Interviewer: The target is a DUF4157 domain-containing protein from Bacteroidota.

Its sequence: MEGIDFSILEHSFPARMAAYNLKARKVAIVFGNTIHLYGATTKEFLENTAWVKHELCHIRQYKQYGFWGFIARYLFESLRSGYYNNRFEVEARAAEHL

The starting nanobody, numbered sequentially: EVQLQASGGGLVQPGGSLRLSCAASGIIFRYYYVSWYRQAPGKQREVVATINTEGITNYQDSVEGRFTISRDMAKNTVYLQMNSLKPEDTAVYFCNAIFLGFISAEYWGQGTQVTVSS

Backbone model:
Amino acid sequence: MEGIDFSILEHSFPARMAAYNLKARKVAIVFGNTIHLYGATTKEFLENTAWVKHELCHIRQYKQYGFWGFIARYLFESLRSGYYNNRFEVEARAAEHL
Amino acid sequence: EVQLQASGGGLVQPGGSLRLSCAASGIIFRYYYVSWYRQAPGKQREVVATINTEGITNYQDSVEGRFTISRDMAKNTVYLQMNSLKPEDTAVYFCNAIFLGFISAEYWGQGTQVTVSS
């Protein structure tokens, strides 16, 4: 991995609820330095390197702005520019290729 | 409710062609990393082709030059054009969609059988 300190929480309750509501088999959500998973083991998740790099980018963003600072900025960007042009998502998509 | 419907499989002779379709409802493919996977009897499922949100494609070495992934945003459909088919391409083909965002999620479609007779 990229040497970033992070944790993975399998069978996460928030991820499970998201999977149920979205009708998705596999869900990942980053909170702070922790990637919350449902529907996949840590090994299975780590095999999709682009997905992993995307989520690690969100971990870096949490570290840069603080937990609530990042969440507030993310929401503002989503309201102002939408999901796809949200600058934090633009950065995360770029990270998929590093 | 998200539904991915894969279609277009069938029986074809070696050297022939097929076009698979994956139509989506409940999601808009523009915002998804979309892949075709295949699983032959007794083998693990493997990725064949991918297309990202910007339209950049990637292919498994064994199909590059023969298979083409594409999308039609107006029809919310992703295609796999399979040319120069070989018996080793025989498998059930699945479409897969991944949304990467604040909450990331993966969805699978039902498979469609492709059989290339030797």
């Amino acid at each position: 991995m990229e040497g970033i300190d992070f944790s993975i929480l399998e069978h996460s309750f928030p991820a499970r609820m998201a999977a149920y509501n979205l009708k998705a088999r596999k869900v990942a959500i980053v909170f702070g330095n922790t990637i919350h998973l449902y529907g996949a083991t840590t090994k299975e998740f780590l095999e999709n390197t682009a997905w992993v790099k995307h989520e690690l980018c969100h971990i870096r963003q949490y570290k840069q702005y603080g937990f609530w600072g990042f969440i507030a900025r993310y929401l503002f960007e989503s309201l102002r520019s939408g999901y796809y042009n949200n600058r934090f998502e633009v950065e995360a998509r770029a990270a998929e290729h590093l | 409710e998200v539904q991915l419907q894969a279609s277009g499989g069938g029986l074809v002779q070696p050297g022939g062609s097929l076009r698979l379709s994956c139509a989506a409802s409940g999601i808009i493919f523009r915002y998804y990393y979309v892949s075709w996977y295949r699983q032959a009897p007794g083998k693990q499922r493997e990725v064949v082709a991918t297309i990202n949100t910007e339209g950049i494609t990637n292919y498994q070495d064994s199909v590059e030059g023969r298979f083409t992934i594409s999308r039609d945003m107006a029809k919310n459909t992703v295609y796999l054009q399979m040319n120069s088919l070989k018996p080793e391409d025989t498998a059930v083909y699945f479409c897969n969609a991944i949304f990467l965002g604040f909450i990331s999620a993966e969805y699978w479609g039902q498979g469609t059988q492709v059989t290339v007779s030797s």

Designer: All structures and binding outcomes here are computational estimates, with nothing measured.

Interviewer: In the binder's CDR3, F99 rests on target Y83, and F102 on target Y74. Does F99→I/F102→I weaken the interaction?

Designer: Yes, it is predicted to, so the starting sequence remains our template. I99 still meets Y83, and I102 reaches a pocket of target H58, Y62, F70 and Y74. However, binder I98 and E106 lose target W51, which may outweigh that gain.

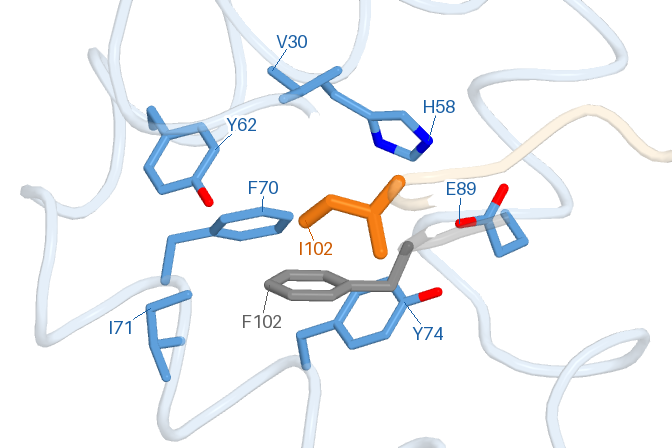
F102→I near target H58, Y62, F70 and Y74, with the old side chain gray, the new orange and the target blue. Each close-up shows one of several predicted models, with close polar atoms joined by dashes; the text follows the consensus of the predictions, so the two can differ.

Interviewer: Binder E106 touches target W51 and forms a salt bridge with K26. After F102→L/E106→L, is binding more or less avid?

Designer: More avid, the prediction suggests, and this becomes the template. L102 occupies the aromatic pocket, its backbone hydrogen-bonding to target V30, H58 and E89. L106 gives up the salt bridge but keeps a backbone bond to K26 and lies against K26, E44 and W51. Nonpolar packing plausibly helps, though neither mutation is isolated.

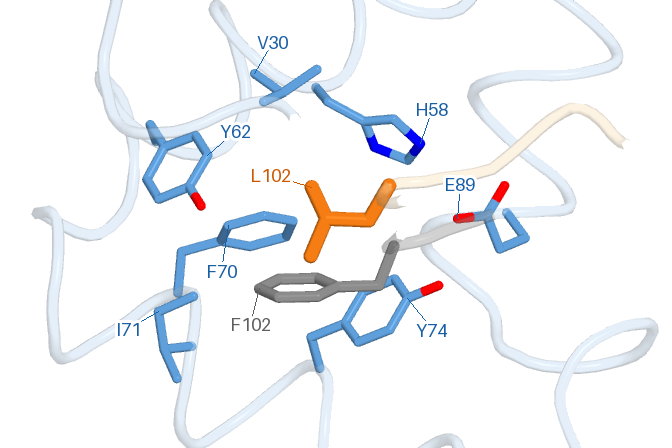
F102→L among target V30, H58, Y62, F70 and Y74.

Interviewer: Binder L100 sits against target W51 and H54, its backbone bonded to Y83. Imagine a variant differing only by L100→R. How would affinity compare?

Designer: Far lower predicted affinity. Arginine gains a salt bridge with target E96, but binder Y33, R45 and N52 lose their respective contacts with target A50, E47 and H97. The long, charged side chain probably shifts the binder's seating.

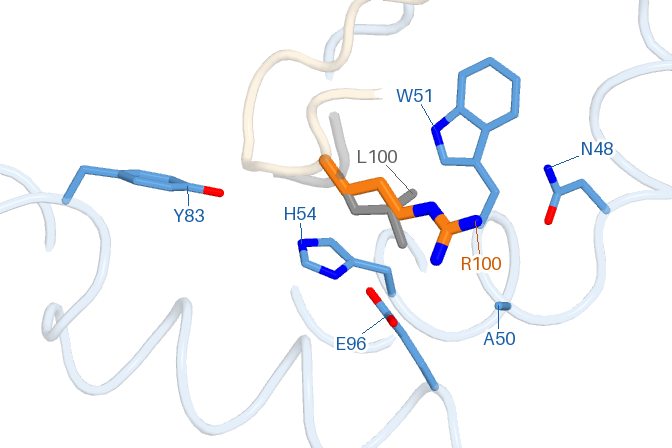
L100→R near target W51, H54 and E96.

Interviewer: In CDR2, N52 hydrogen-bonds to target H97. If the template acquires N52→S, which way would binding move?

Designer: Upward in the model, and we keep it. Serine only grazes target E96, but binder E54 gains a salt bridge with target R93. The smaller residue may let the loop settle better.

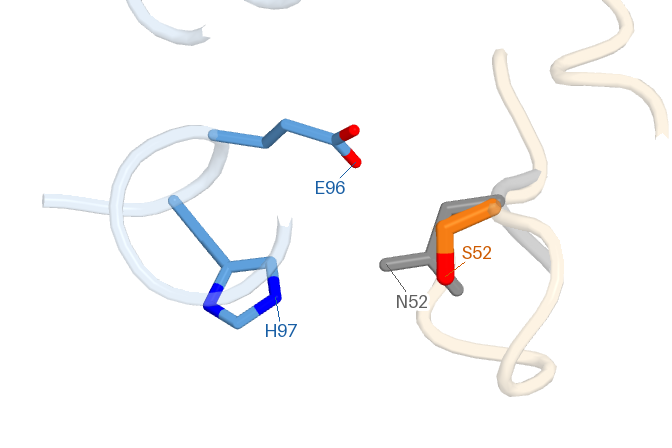
N52→S beside target E96 and H97.

Interviewer: Y33 in CDR1 touches target A50, and binder L100 adjoins W51 and H54. Does Y33→R/L100→I weaken the interaction?

Designer: Yes, greatly, by prediction. Both keep those neighbors, but position 100 loses its backbone bond to target Y83, and binder I56 leaves target H97. Either the added charge or the changed branching could be responsible.

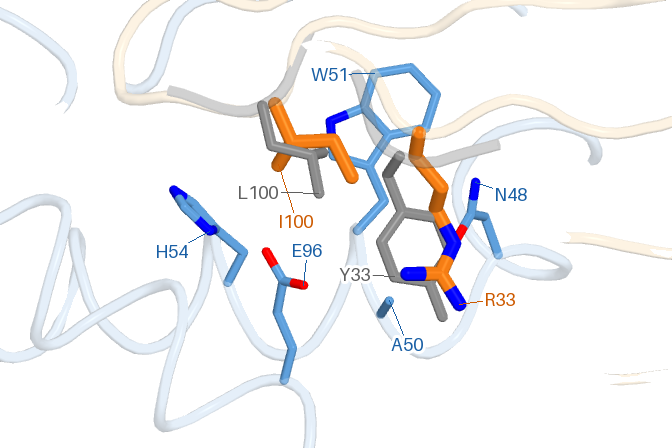
Y33→R/L100→I near target A50, W51 and H54.

Interviewer: Binder L102 fills the pocket, while S104 pairs backbones with target A28 and hydrogen-bonds to W51 and E55. After L102→G/S104→H, is binding more or less avid?

Designer: Much less avid, it is predicted, with no reliable placement of the binder. Glycine presumably empties the pocket, while histidine may crowd the serine's site.

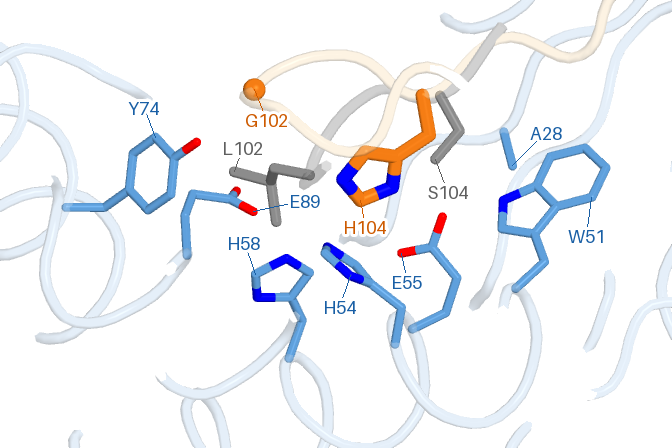
L102→G/S104→H near target W51, E55, H58 and Y74.

Interviewer: Imagine L102→Y/S104→W at those same pocket and hydrogen-bonding positions. How would affinity compare?

Designer: Far below the template's, as computed. The binding arrangement is too uncertain to read contacts from, but these rings may simply be too bulky.

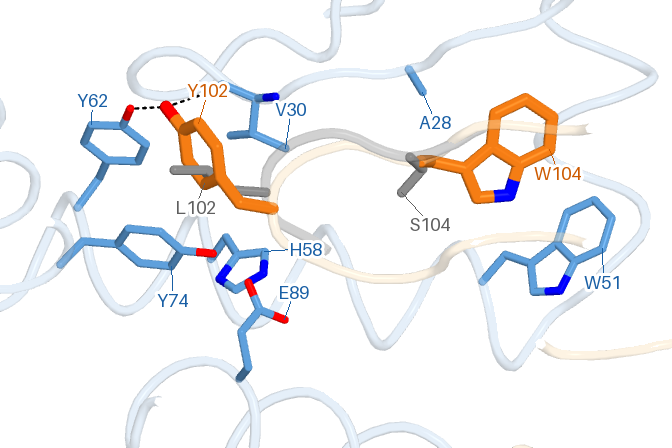
L102→Y/S104→W near target A28, W51, Y62 and Y74.

Interviewer: Binder S52 brushes target E96, and L100 leans on W51. With S52→V/L100→I, which way would binding move?

Designer: Downward, the model says. V52 finds no lasting partner. I100 retains leucine's contacts, including the Y83 bond, but binder Y33 moves from target A50 to E96, while Y37 and I56 lose target E47 and H97. Those peripheral losses may matter.

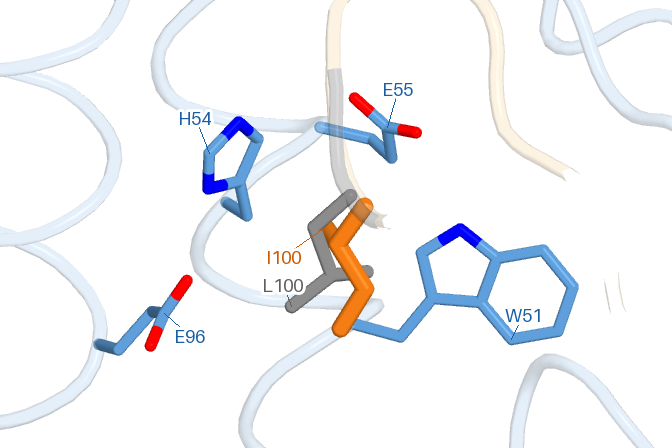
L100→I near target W51 and H54.

Interviewer: Binder S104 bonds to target W51 and E55, and Y107 skims A24. Does S104→K/Y107→R weaken the interaction?

Designer: Yes, the predicted loss is large, and no convincing complex emerges. Lysine might seem suited to E55, but it probably cannot fit where serine does. Arginine's share is unknown.

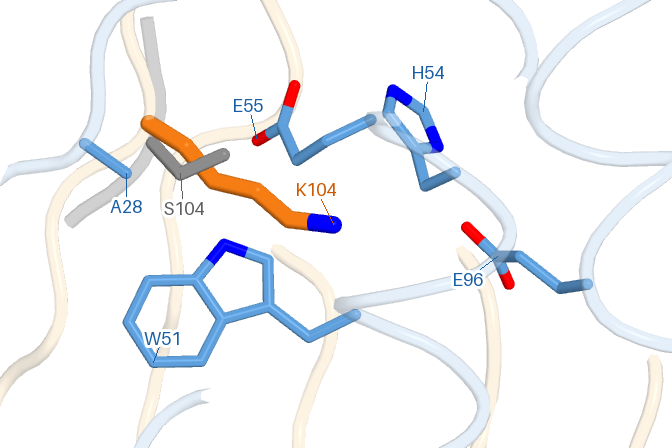
S104→K near target A28, W51 and E55.

Interviewer: Binder I103 lies against target I29. After I103→L, is binding more or less avid?

Designer: Apparently neither; predicted binding is about the same, so the template stays. Leucine keeps I29 and adds target L22, suggesting this nonpolar patch accepts either shape.

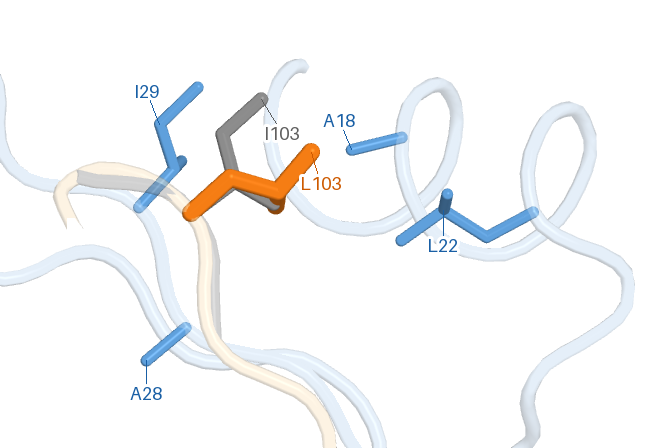
I103→L beside target L22 and I29.

Interviewer: Binder L100 contacts target W51 and H54, and L102 the aromatic pocket. Imagine L100→V/L102→F. How would affinity compare?

Designer: Much lower, in the prediction. V100 loses the backbone bond to Y83. F102 touches target I29 and Y74 but gives up V30, H58, Y62, F70 and E89. As in the starting design, phenylalanine seems unable to seat deeply.

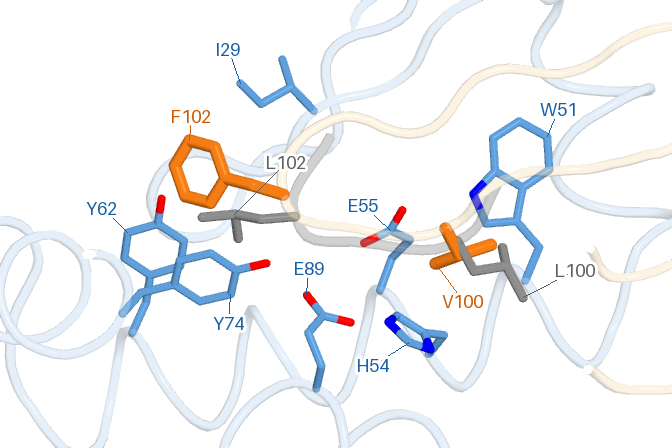
L100→V/L102→F near target I29, W51, H54 and Y74.

Interviewer: Binder F99 rests on target Y83, and S104 bonds to W51 and E55. With F99→H/S104→R, which way would binding move?

Designer: Sharply downward, as modelled, with no trustworthy binding geometry. Crowding at 104 is again my suspicion, though histidine could contribute.

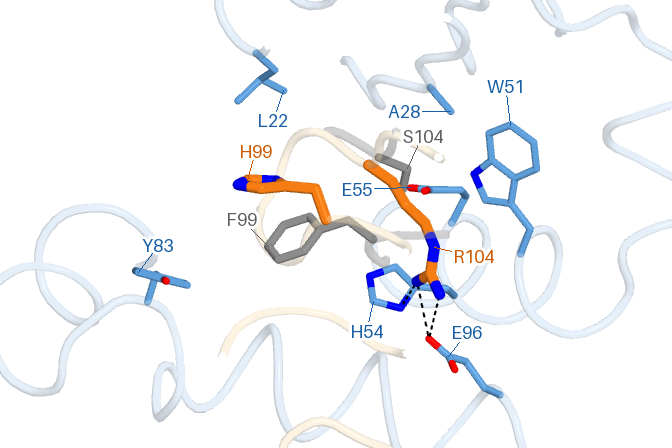
F99→H/S104→R near target W51, E55 and Y83.

Interviewer: Does L100→P, replacing the leucine against target W51 and H54, weaken the interaction?

Designer: Yes, it is expected to. Proline keeps H54 and the Y83 bond but loses W51, and binder T53 loses its packing and hydrogen bond with target Y84. Binder Y33 gains bonds to target H54 and E96, apparently too little to compensate. Proline likely lacks leucine's reach.

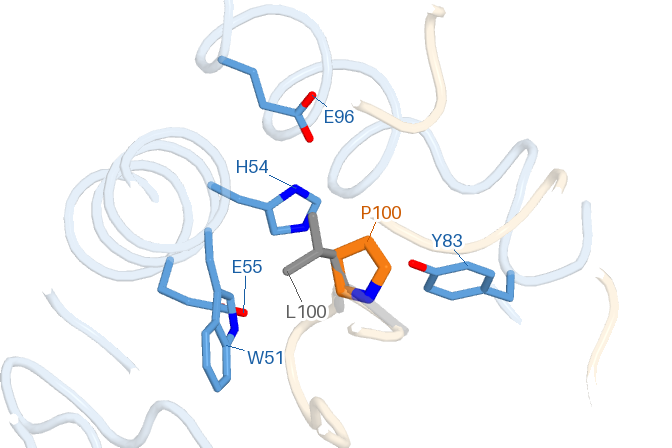
L100→P near target W51, H54 and Y83.

Interviewer: Binder E54 pairs with target R93, though near the like-charged E96, and F99 touches Y83. After E54→Q/F99→V, is binding more or less avid?

Designer: Far less avid, the model suggests. Neutral Q54 hardly reaches R93, and V99 has no consistent contact. Binder L100 also loses its Y83 bond, and Y37 and R45 lose target E47. Both lost charge and shorter reach could contribute.

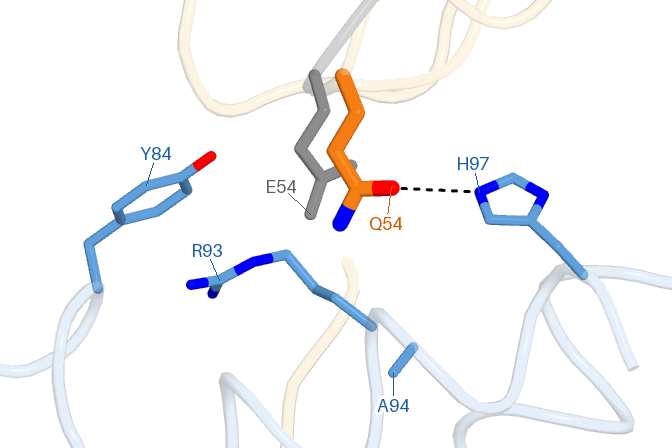
E54→Q near target R93 and H97.

Interviewer: Binder T53 touches and hydrogen-bonds to target Y84, while S104 bonds to W51 and E55. Imagine T53→N/S104→K. How would affinity compare?

Designer: Far lower predicted affinity, without a dependable docking position. Every variant enlarging 104 behaves this way, which points to limited space, although each carries another mutation too.

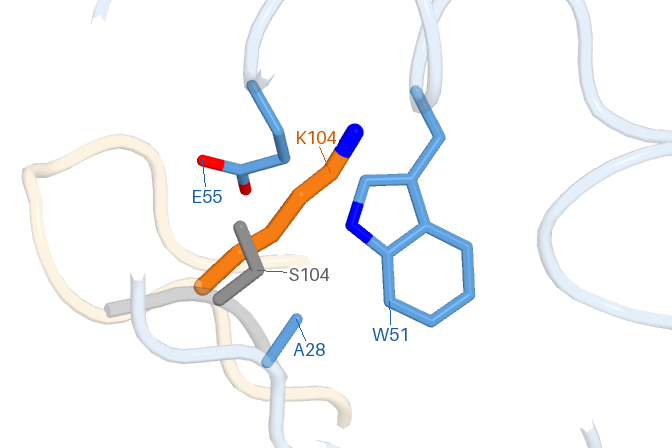
S104→K beside target A28, W51 and E55.

Interviewer: Binder F99 meets target Y83, and A105 lightly touches A24 and K26. With F99→R/A105→L, which way would binding move?

Designer: Upward, by prediction, making this the template. R99 still lies against Y83, so an aromatic ring seems unnecessary there. L105 brushes target L22, A24, K26 and V27, and binder G101 gains a backbone bond to target H54. These modest changes don't clearly explain the gain or which mutation supplies it.

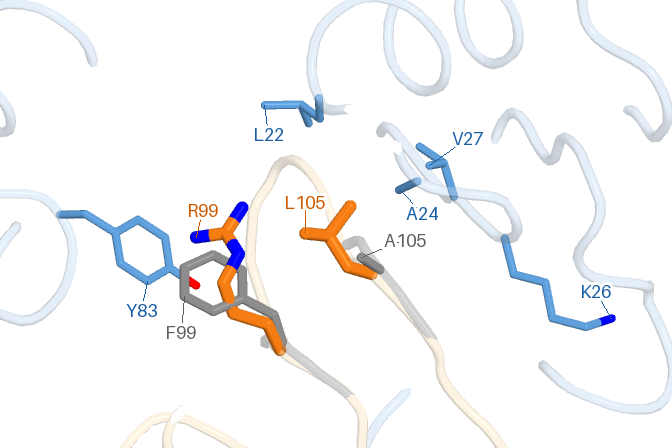
F99→R/A105→L near target L22, K26, V27 and Y83.

Interviewer: Which design is best overall?

Designer: That one, carrying N52→S/F99→R/F102→L/A105→L/E106→L. Its interface is confidently modelled, and it is predicted to bind far better than the start.

Its sequence: EVQLQASGGGLVQPGGSLRLSCAASGIIFRYYYVSWYRQAPGKQREVVATISTEGITNYQDSVEGRFTISRDMAKNTVYLQMNSLKPEDTAVYFCNAIRLGLISLLYWGQGTQVTVSS

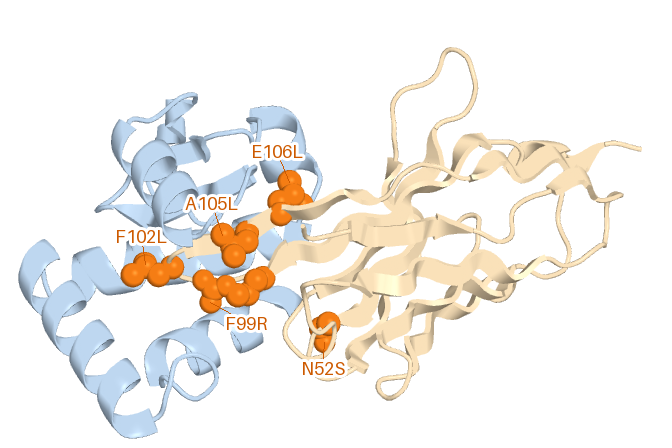
The final complex, target pale blue and binder pale orange, with side chains that differ from the start as orange spheres.

Interviewer: What does this target want from a binder?

Designer: The predictions favor a CDR3 that pairs its backbone with target K26, A28 and V30. They favor leucine at binder 102 for the aromatic pocket, leucines at 100 and 106 against target W51, and a small serine at 104 bonding to W51 and E55. Position 103 takes isoleucine or leucine, and 99 seems to suit a side chain long enough to lie along target Y83. In CDR2, they favor serine at 52, with T53 on target Y84 and E54 paired with target R93.

They argue against bulk at 104, glycine or aromatic rings at 102, and replacing L100, though much of that evidence comes from paired mutations. An added salt bridge is no guarantee of better predicted binding when other contacts are lost.